The target is 7,8-dihydroneopterin aldolase from Bacilli, an enzyme of folate synthesis.

Target sequence, possibly a single domain: MDYIHLNDMEFYGYHGALPEENKLGQRFRLTVSLATDLADAGQTDDLSKTVNYAEVYEMCKRIVEGEAVRLIETVAETIAGTVMTDFAEKVIGVRVVLVKPDPPIHGHYASVAVEIKRGRFS

Starting minibinder, 66 residues: SEANARFIREFWRKIRELLRDLRAKAPVAGGADRRLTLLLIRYVERMAVDDTRFMQRKIAREAAQQ

Structure prediction before any mutation:
């Protein structure tokens, strides 16, 4: 199984269950991994045979910087669902890791993150 | 640019307003409500100090897109 990884993208968003998070915002770190066959594109040097990861980046930016929701699980689900819908011709599976650094919670955490997988991702 | 300056001014206005309200609430809140209020003060203070660099990068990215 071949993969395209968009690692550690950073966006400023307003997602959160607390009004203070929705008002002030915070940085989010996002990794999206696309399960896709890369052999034909790599052998032919043909851009039309791979996933345009610049388009995936802009879709991610639009969602994370867009309308605030309460849960980072919801943001991750929306990203994964959009990938599986809009890039279905070449992407058969997606992994999304979304990190909320320094959330307003008790304890010694560097960050809190969710990881989801949709489609055929292993 | 003017949009970047407005964003920064609004950010600091939000910081100031949130801290004022939370600090007024903390002495009269009890139990779990007080604990949450103190956590939120710390959260807002961290944003005021620690995220200036990230905000500057966000502004720069927006400027590059026009």
């Amino acid at each position: 199984m071949d993969y395209i990884h968009l690692n550690d993208m950073e966006f400023y968003g307003y997602h959160g269950a607390l009004p203070e998070e929705n008002k002030l915002g915070q940085r989010f770190r996002l990794t999206v991994s696309l399960a896709t066959d890369l052999a034909d594109a790599g052998q032919t040097d043909d851009l039309s045979k791979t996933v345009n990861y610049a388009e995936v980046y802009e879709m991610c930016k639009r969602i994370v910087e867009g309308e605030a929701v309460r849960l980072i699980e919801t943001v991750a689900e929306t990203i994964a669902g959009t990938v599986m819908t809009d890039f279905a011709e070449k992407v058969i599976g997606v992994r999304v890791v979304l990190v909320k650094p320094d959330p307003p919670i008790h304890g010694h955490y560097a960050s809190v993150a969710v990881e989801i997988k949709r489609g055929r991702f292993s | 640019s003017e949009a970047n300056a407005r964003f920064i001014r609004e950010f600091w206005r939000k910081i100031r307003e949130l801290l004022r309200d939370l600090r007024a609430k903390a002495p009269v809140a009890g139990g779990a409500d007080r604990r949450l209020t103190l956590l939120l003060i710390r959260y807002v203070e961290r944003m005021a100090v620690d995220d200036t660099r990230f905000m500057q990068r966000k502004i720069a990215r927006e400027a590059a897109q026009q």

The site on the target spans a helix carrying Glu20, Glu21, Lys23 and Leu24, strands carrying Glu10, Tyr12, Gln26 and Arg27, and loops that include Asp102 to His106. The binder meets it with two helices.

All structures here are computed, and every verdict on binding comes from a prediction, not a measurement. Each trial makes swaps in the template, the best binder so far.

Trial 1. On the binder's second helix, Leu39 rests against target Ile105 and His106, and Leu40 against target Glu20 and Pro104. What follows from swapping Leu39 to Asn and Leu40 to Asn?

Prediction: The variant scores far below the template and cannot be placed reliably. Small polar amides probably replace leucine packing poorly, though the blame cannot be divided.

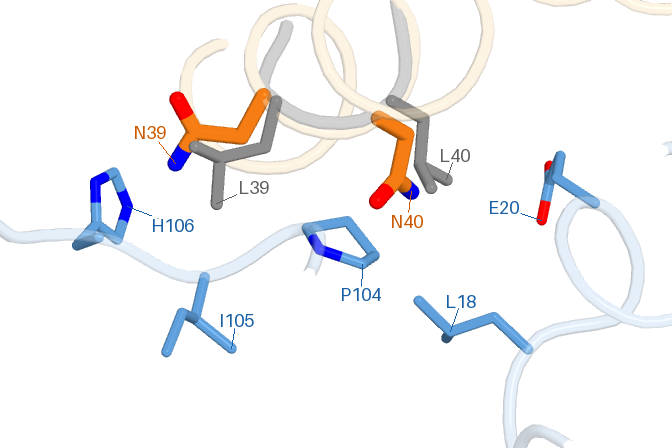
Leu39 to Asn and Leu40 to Asn, overlaid on the template's pose, with old side chains gray, new ones orange, and target residues, including Glu20, Pro104, Ile105 and His106, blue. Each close-up shows one of several predicted models, with close polar atoms joined by dashes; the description keeps to bonds found in a majority of the models.

Trial 2. Further along that helix, Phe54 lies against target Glu10, Phe11, Tyr12 and Arg27. How does Phe54 to Ile fare together with Leu40 to His, beside target Glu20 and Pro104?

Prediction: Predicted binding is reduced, and the binder's placement is uncertain. Either a more polar residue at 40 or the loss of a flat ring at 54 could be responsible.

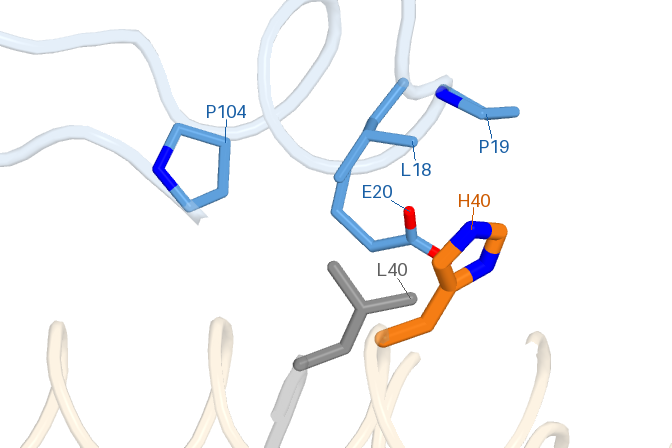
Leu40 to His, with target Leu18, Pro19, Glu20 and Pro104.

Trial 3. Binder Tyr43, on the second helix, hydrogen-bonds to the backbone of target Gly25 and touches Pro104. What does Tyr43 to Trp do?

Prediction: Predicted affinity increases greatly, and this becomes the template. Trp43 contacts target Glu20, Glu21, Leu24, Gln26 and Pro104 and hydrogen-bonds to the Asp102 backbone. The larger indole seems to bridge the target's helix and loop while still offering a hydrogen-bond donor.

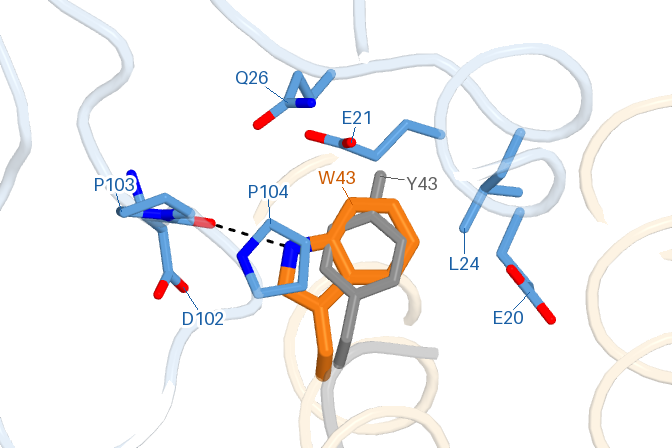
Tyr43 to Trp, with target Glu20, Glu21, Leu24, Gln26, Asp102 and Pro104.

Trial 4. Binder Leu40 touches target Glu20, while binder Asp51 hydrogen-bonds to target Tyr12 and forms a salt bridge with Arg27. What about Leu40 to Asn with Asp51 to Asn?

Prediction: The pair is predicted to be very harmful. Asn40 hydrogen-bonds to Glu20, and Asn51 keeps Tyr12 but loses the salt bridge. Binder Leu18 and Leu39 also lose some packing, which the new hydrogen bond may fail to repay.

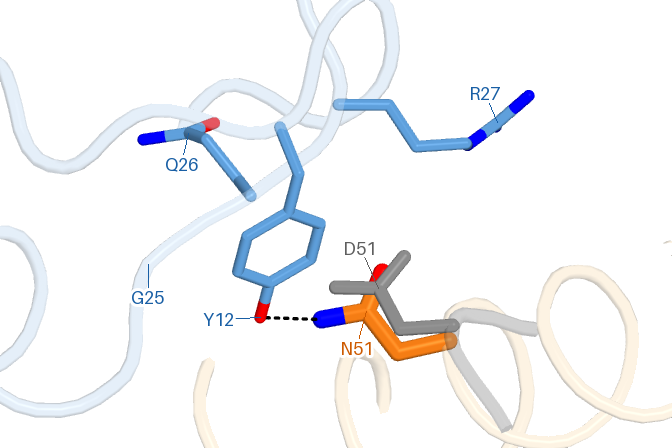
Asp51 to Asn, with target Tyr12, Gly25, Gln26 and Arg27.

Trial 5. Binder Val44 sits against target Leu24. What is the effect of Val44 to Trp?

Prediction: Predicted binding is sharply reduced, with no dependable bound arrangement. The space beside Leu24 is probably too tight for an indole.

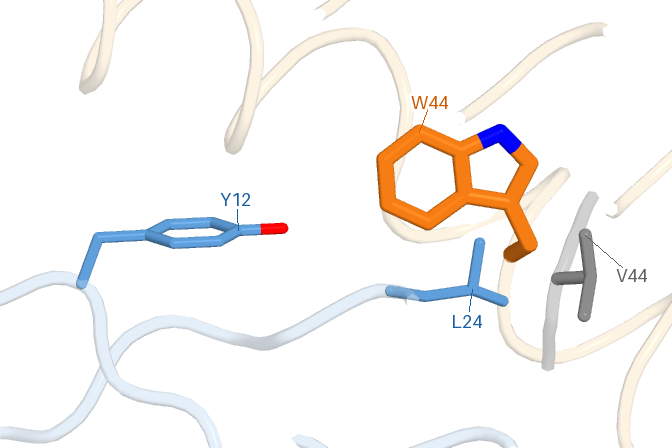
Val44 to Trp, with target Tyr12 and Leu24.

Trial 6. Phe7, on the binder's first helix, touches target Tyr12, and binder Arg46 forms a salt bridge with target Asp102. How do Phe7 to Met and Arg46 to Gly fare?

Prediction: They score below the template. Neither new residue holds a lasting target contact, and flexible glycine may also weaken the helix.

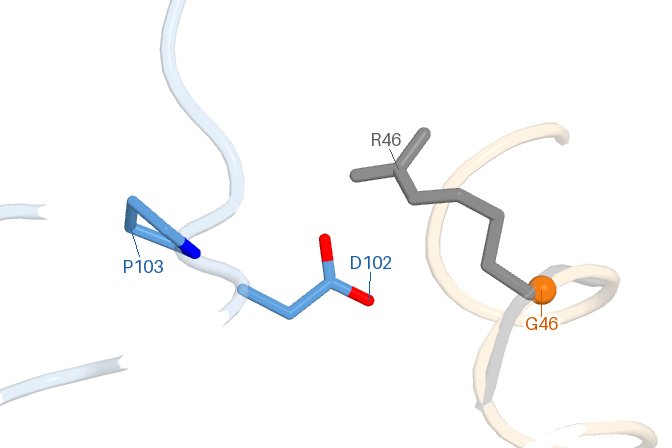
Arg46 to Gly, with target Asp102 and Pro103.

Trial 7. What happens when that same ring against target Tyr12 gains a hydroxyl, through Phe7 to Tyr?

Prediction: Predicted affinity decreases. Tyr7 only grazes target Tyr12 and Tyr14, and binder Lys14 loses target Leu24. The hydroxyl may keep the ring from settling closely.

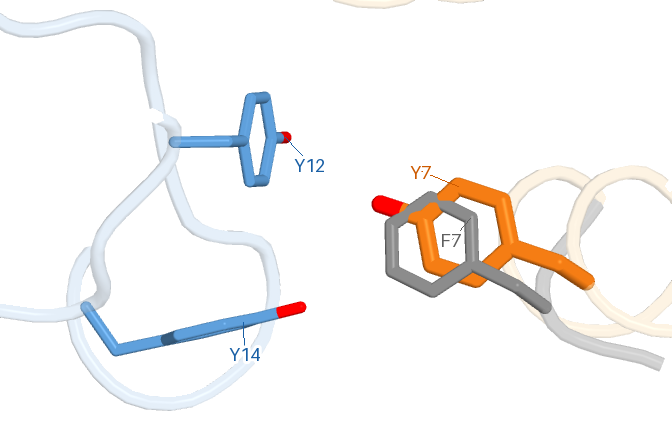
Phe7 to Tyr, with target Tyr12 and Tyr14.

Trial 8. Binder Leu18 nestles among target Glu20, Lys23 and Leu24, and binder Asp50 sits near the similarly charged target Asp102. What comes of Leu18 to Tyr with Asp50 to Asn?

Prediction: The pair is predicted to destabilize the complex strongly. Asn50 makes little contact. Tyr18 keeps leucine's partners, but binder Phe11, Lys14 and Ile15 lose packing, suggesting that the ring props the first helix away, although neither swap is tested alone.

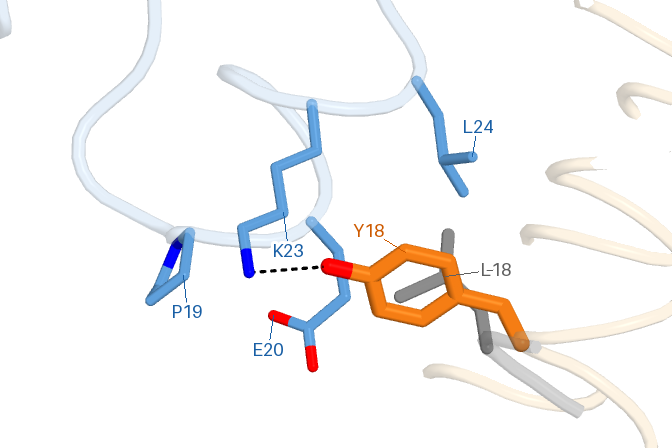
Leu18 to Tyr, with target Pro19, Glu20, Lys23 and Leu24.

Trial 9. Binder Asp51 bonds with target Tyr12 and Arg27, and binder Phe54 touches both as well as Glu10. What do Asp51 to Phe and Phe54 to Trp bring?

Prediction: Predicted binding is improved, and both swaps enter the template. Phe51 lies against Tyr12, while Trp54 covers Tyr12 and Arg27 and hydrogen-bonds to Glu10. Binder Asp50 takes over the salt bridge to Arg27, so the pair may add aromatic packing at little electrostatic cost.

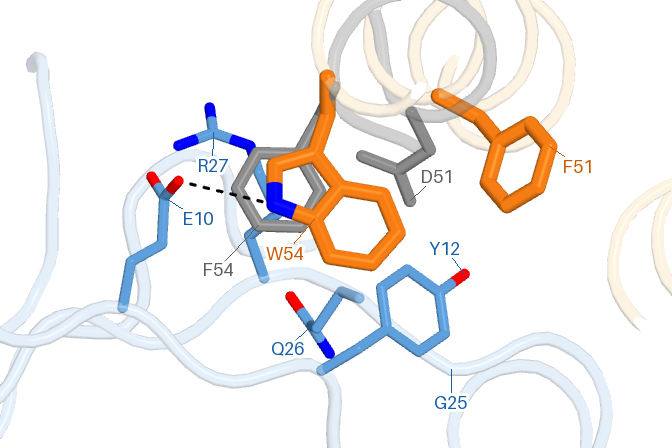
Asp51 to Phe and Phe54 to Trp, with target Glu10, Tyr12 and Arg27.

Trial 10. Binder Trp43 reaches from target Glu20, Glu21 and Leu24 to Pro104 and the Asp102 backbone. How does Trp43 to Gln compare?

Prediction: It scores far below the template. Gln43 retains only Pro104, and binder Leu39 loses much of its hold on the loop. An amide can donate hydrogen bonds but apparently cannot replace the ring's broad surface.

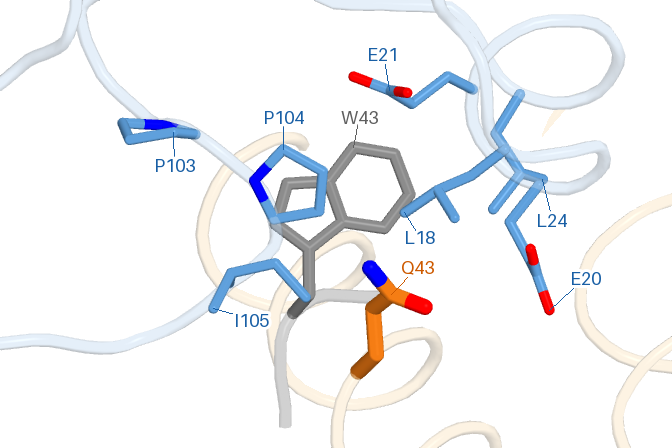
Trp43 to Gln, with target Glu20, Glu21, Leu24 and Pro104.

Trial 11. Binder Asp50 now pairs with target Arg27. What does Asp50 to Pro do?

Prediction: The swap is predicted to be harmful. Pro50 hardly reaches Arg27, and binder Arg46 loses its salt bridge to target Asp102. Lacking a backbone NH, proline probably distorts the helix.

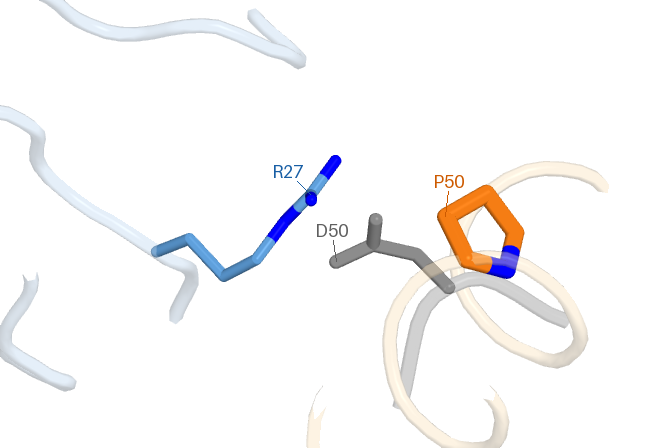
Asp50 to Pro, with target Arg27.

Trial 12. Binder Arg53 has no regular partner on the target, whereas Trp54 engages target Glu10, Tyr12 and Arg27. What follows from Arg53 to Glu with Trp54 to Phe?

Prediction: Predicted binding is essentially unchanged, and the template stays. Glu53 remains unengaged, and Phe54 touches the same residues without the hydrogen bond, suggesting that either ring serves.

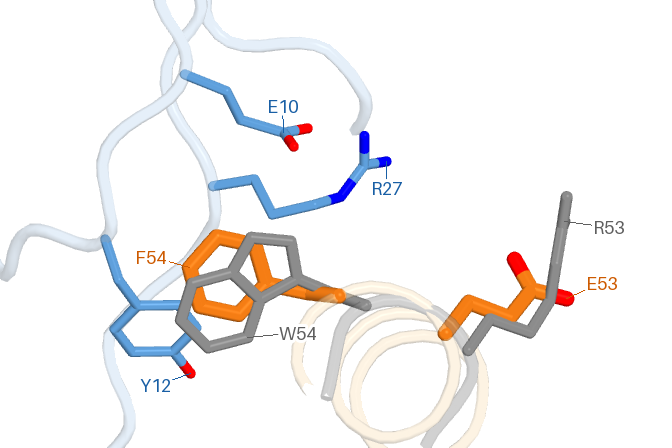
Arg53 to Glu and Trp54 to Phe, with target Glu10, Tyr12 and Arg27.

Trial 13. And Arg53 to Glu alone, at that unengaged binder position?

Prediction: It scores about level with the template and is not kept. Glu53 again finds no partner, likely explaining why reversing the charge matters little. Trp54 to Phe therefore looks neutral too, hinting that Phe51 supplies the gain in trial 9.

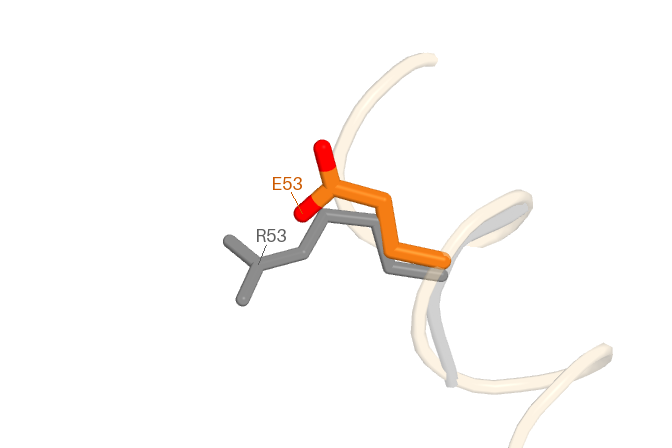
Arg53 to Glu, with no target residue near enough to draw.

Trial 14. Binder Leu18 touches target Glu20, Lys23 and Leu24, and binder Trp43 spans the target's helix and loop. What about Leu18 to Trp with Trp43 to Val?

Prediction: Predicted affinity decreases steeply, and no trustworthy placement emerges. Crowding at 18, a gap at 43, or both could account for it.

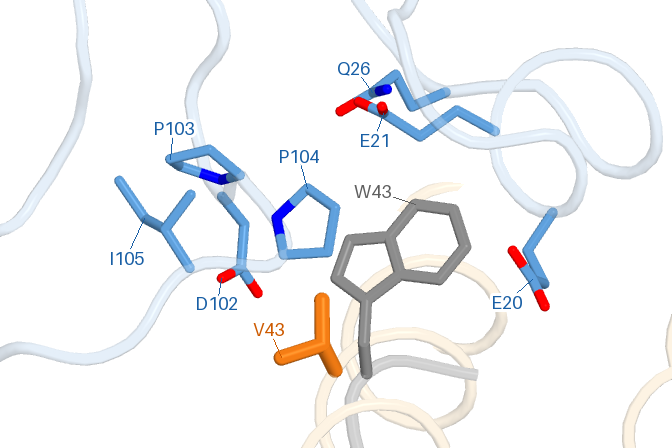
Trp43 to Val, overlaid on the template's pose, with target Glu20, Glu21, Asp102 and Pro104.

Trial 15. Binder Phe11 leans on target Leu24, and binder Leu39 on target Pro104, Ile105 and His106. How do Phe11 to Leu and Leu39 to Gln fare?

Prediction: Together they are predicted to destabilize the complex. Leu11 still reaches Leu24, but Gln39 keeps only Ile105. Thinner loop packing is a plausible cause, though the smaller residue at 11 may contribute.

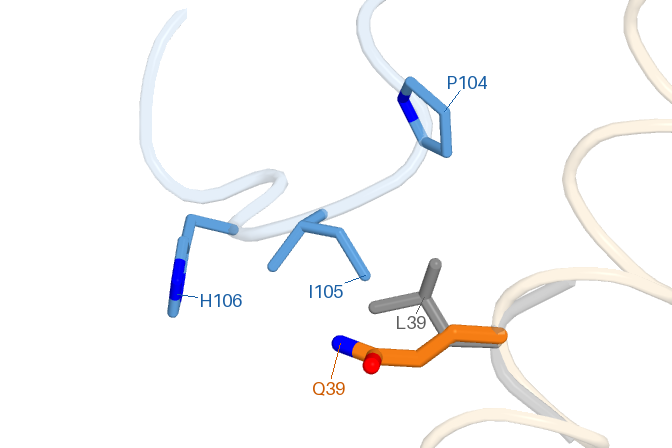
Leu39 to Gln, with target Pro104, Ile105 and His106.

Trial 16. What does Leu39 to Phe do against that same target stretch, Pro104 to His106?

Prediction: Predicted binding is reduced. Phe39 keeps the same partners, so its contacts do not explain the drop. Binder Arg46 and Asp50 lose some packing, perhaps because the ring nudges the helix.

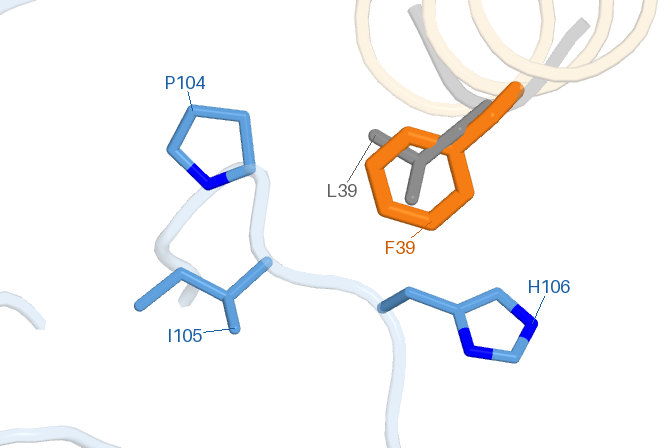
Leu39 to Phe, with target Pro104, Ile105 and His106.

Trial 17. Binder Met47 touches target Leu24 and Asp102, and binder Asp50 pairs with target Arg27. What comes of Met47 to Gln with Asp50 to Ser?

Prediction: The pair is predicted to be harmless, but brings no gain and is not kept. Gln47 retains Leu24 and hydrogen-bonds to Asp102, while Ser50 only brushes Arg27. The salt bridge may be dispensable, or the new bond may offset its loss.

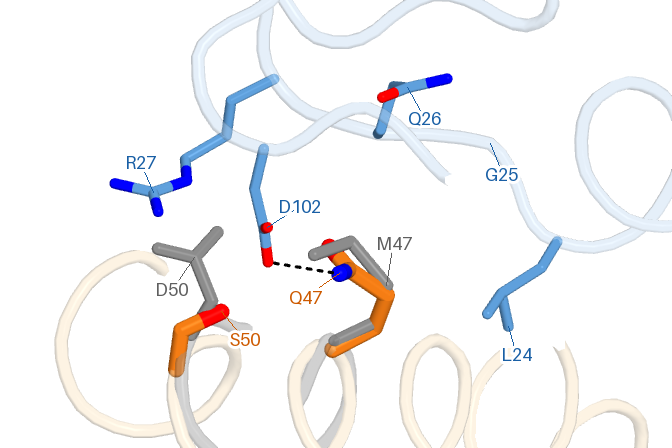
Met47 to Gln and Asp50 to Ser, with target Leu24, Arg27 and Asp102.

Trial 18. Binder Trp43 covers target Glu20, Glu21, Leu24 and Pro104 and bonds to the Asp102 backbone. What is the effect of Trp43 to Ile?

Prediction: The variant scores below the template. The binder shifts, Ile43 meets target Leu18 and Pro104, and binder Leu39 leaves the loop. Hydrophobicity without the indole's reach and hydrogen bond seems insufficient.

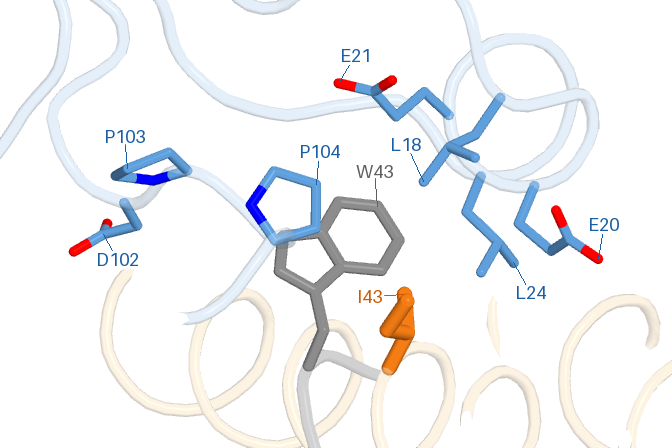
Trp43 to Ile, with target Leu18, Glu20, Leu24, Asp102 and Pro104.

The best design overall is that of trial 9, carrying Tyr43 to Trp, Asp51 to Phe and Phe54 to Trp. Its interface is modelled with confidence, and its predicted binding is far better than the start's.

Final sequence: SEANARFIREFWRKIRELLRDLRAKAPVAGGADRRLTLLLIRWVERMAVDFTRWMQRKIAREAAQQ

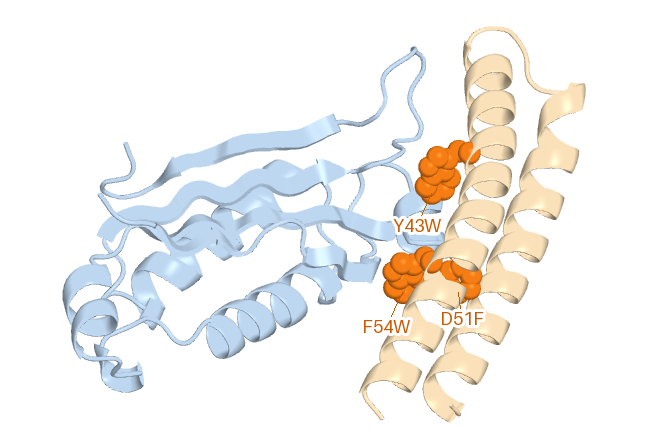
The final complex, target pale blue and binder pale orange, with side chains that differ from the start as orange spheres.

Above all, the predictions favor tryptophan at binder position 43, linking the target's Leu24 helix to its Pro104 loop. Around target Tyr12 they favor aromatic rings: phenylalanine at binder positions 7 and 51, and tryptophan or phenylalanine at 54. Modest aliphatic side chains suit 39 and 44, and probably 18 and 40, where the evidence comes only from paired swaps. Binder Arg46 and Asp50 complement target Asp102 and Arg27, although serine at 50 is tolerated alongside glutamine at 47, and 53 accepts either charge.

The predictions argue against smaller residues at 43, bulky rings at 39 and 44, tyrosine at 7 and proline at 50. Less directly, they also discourage rings at 18, polar residues at 39 and 40, and glycine at 46.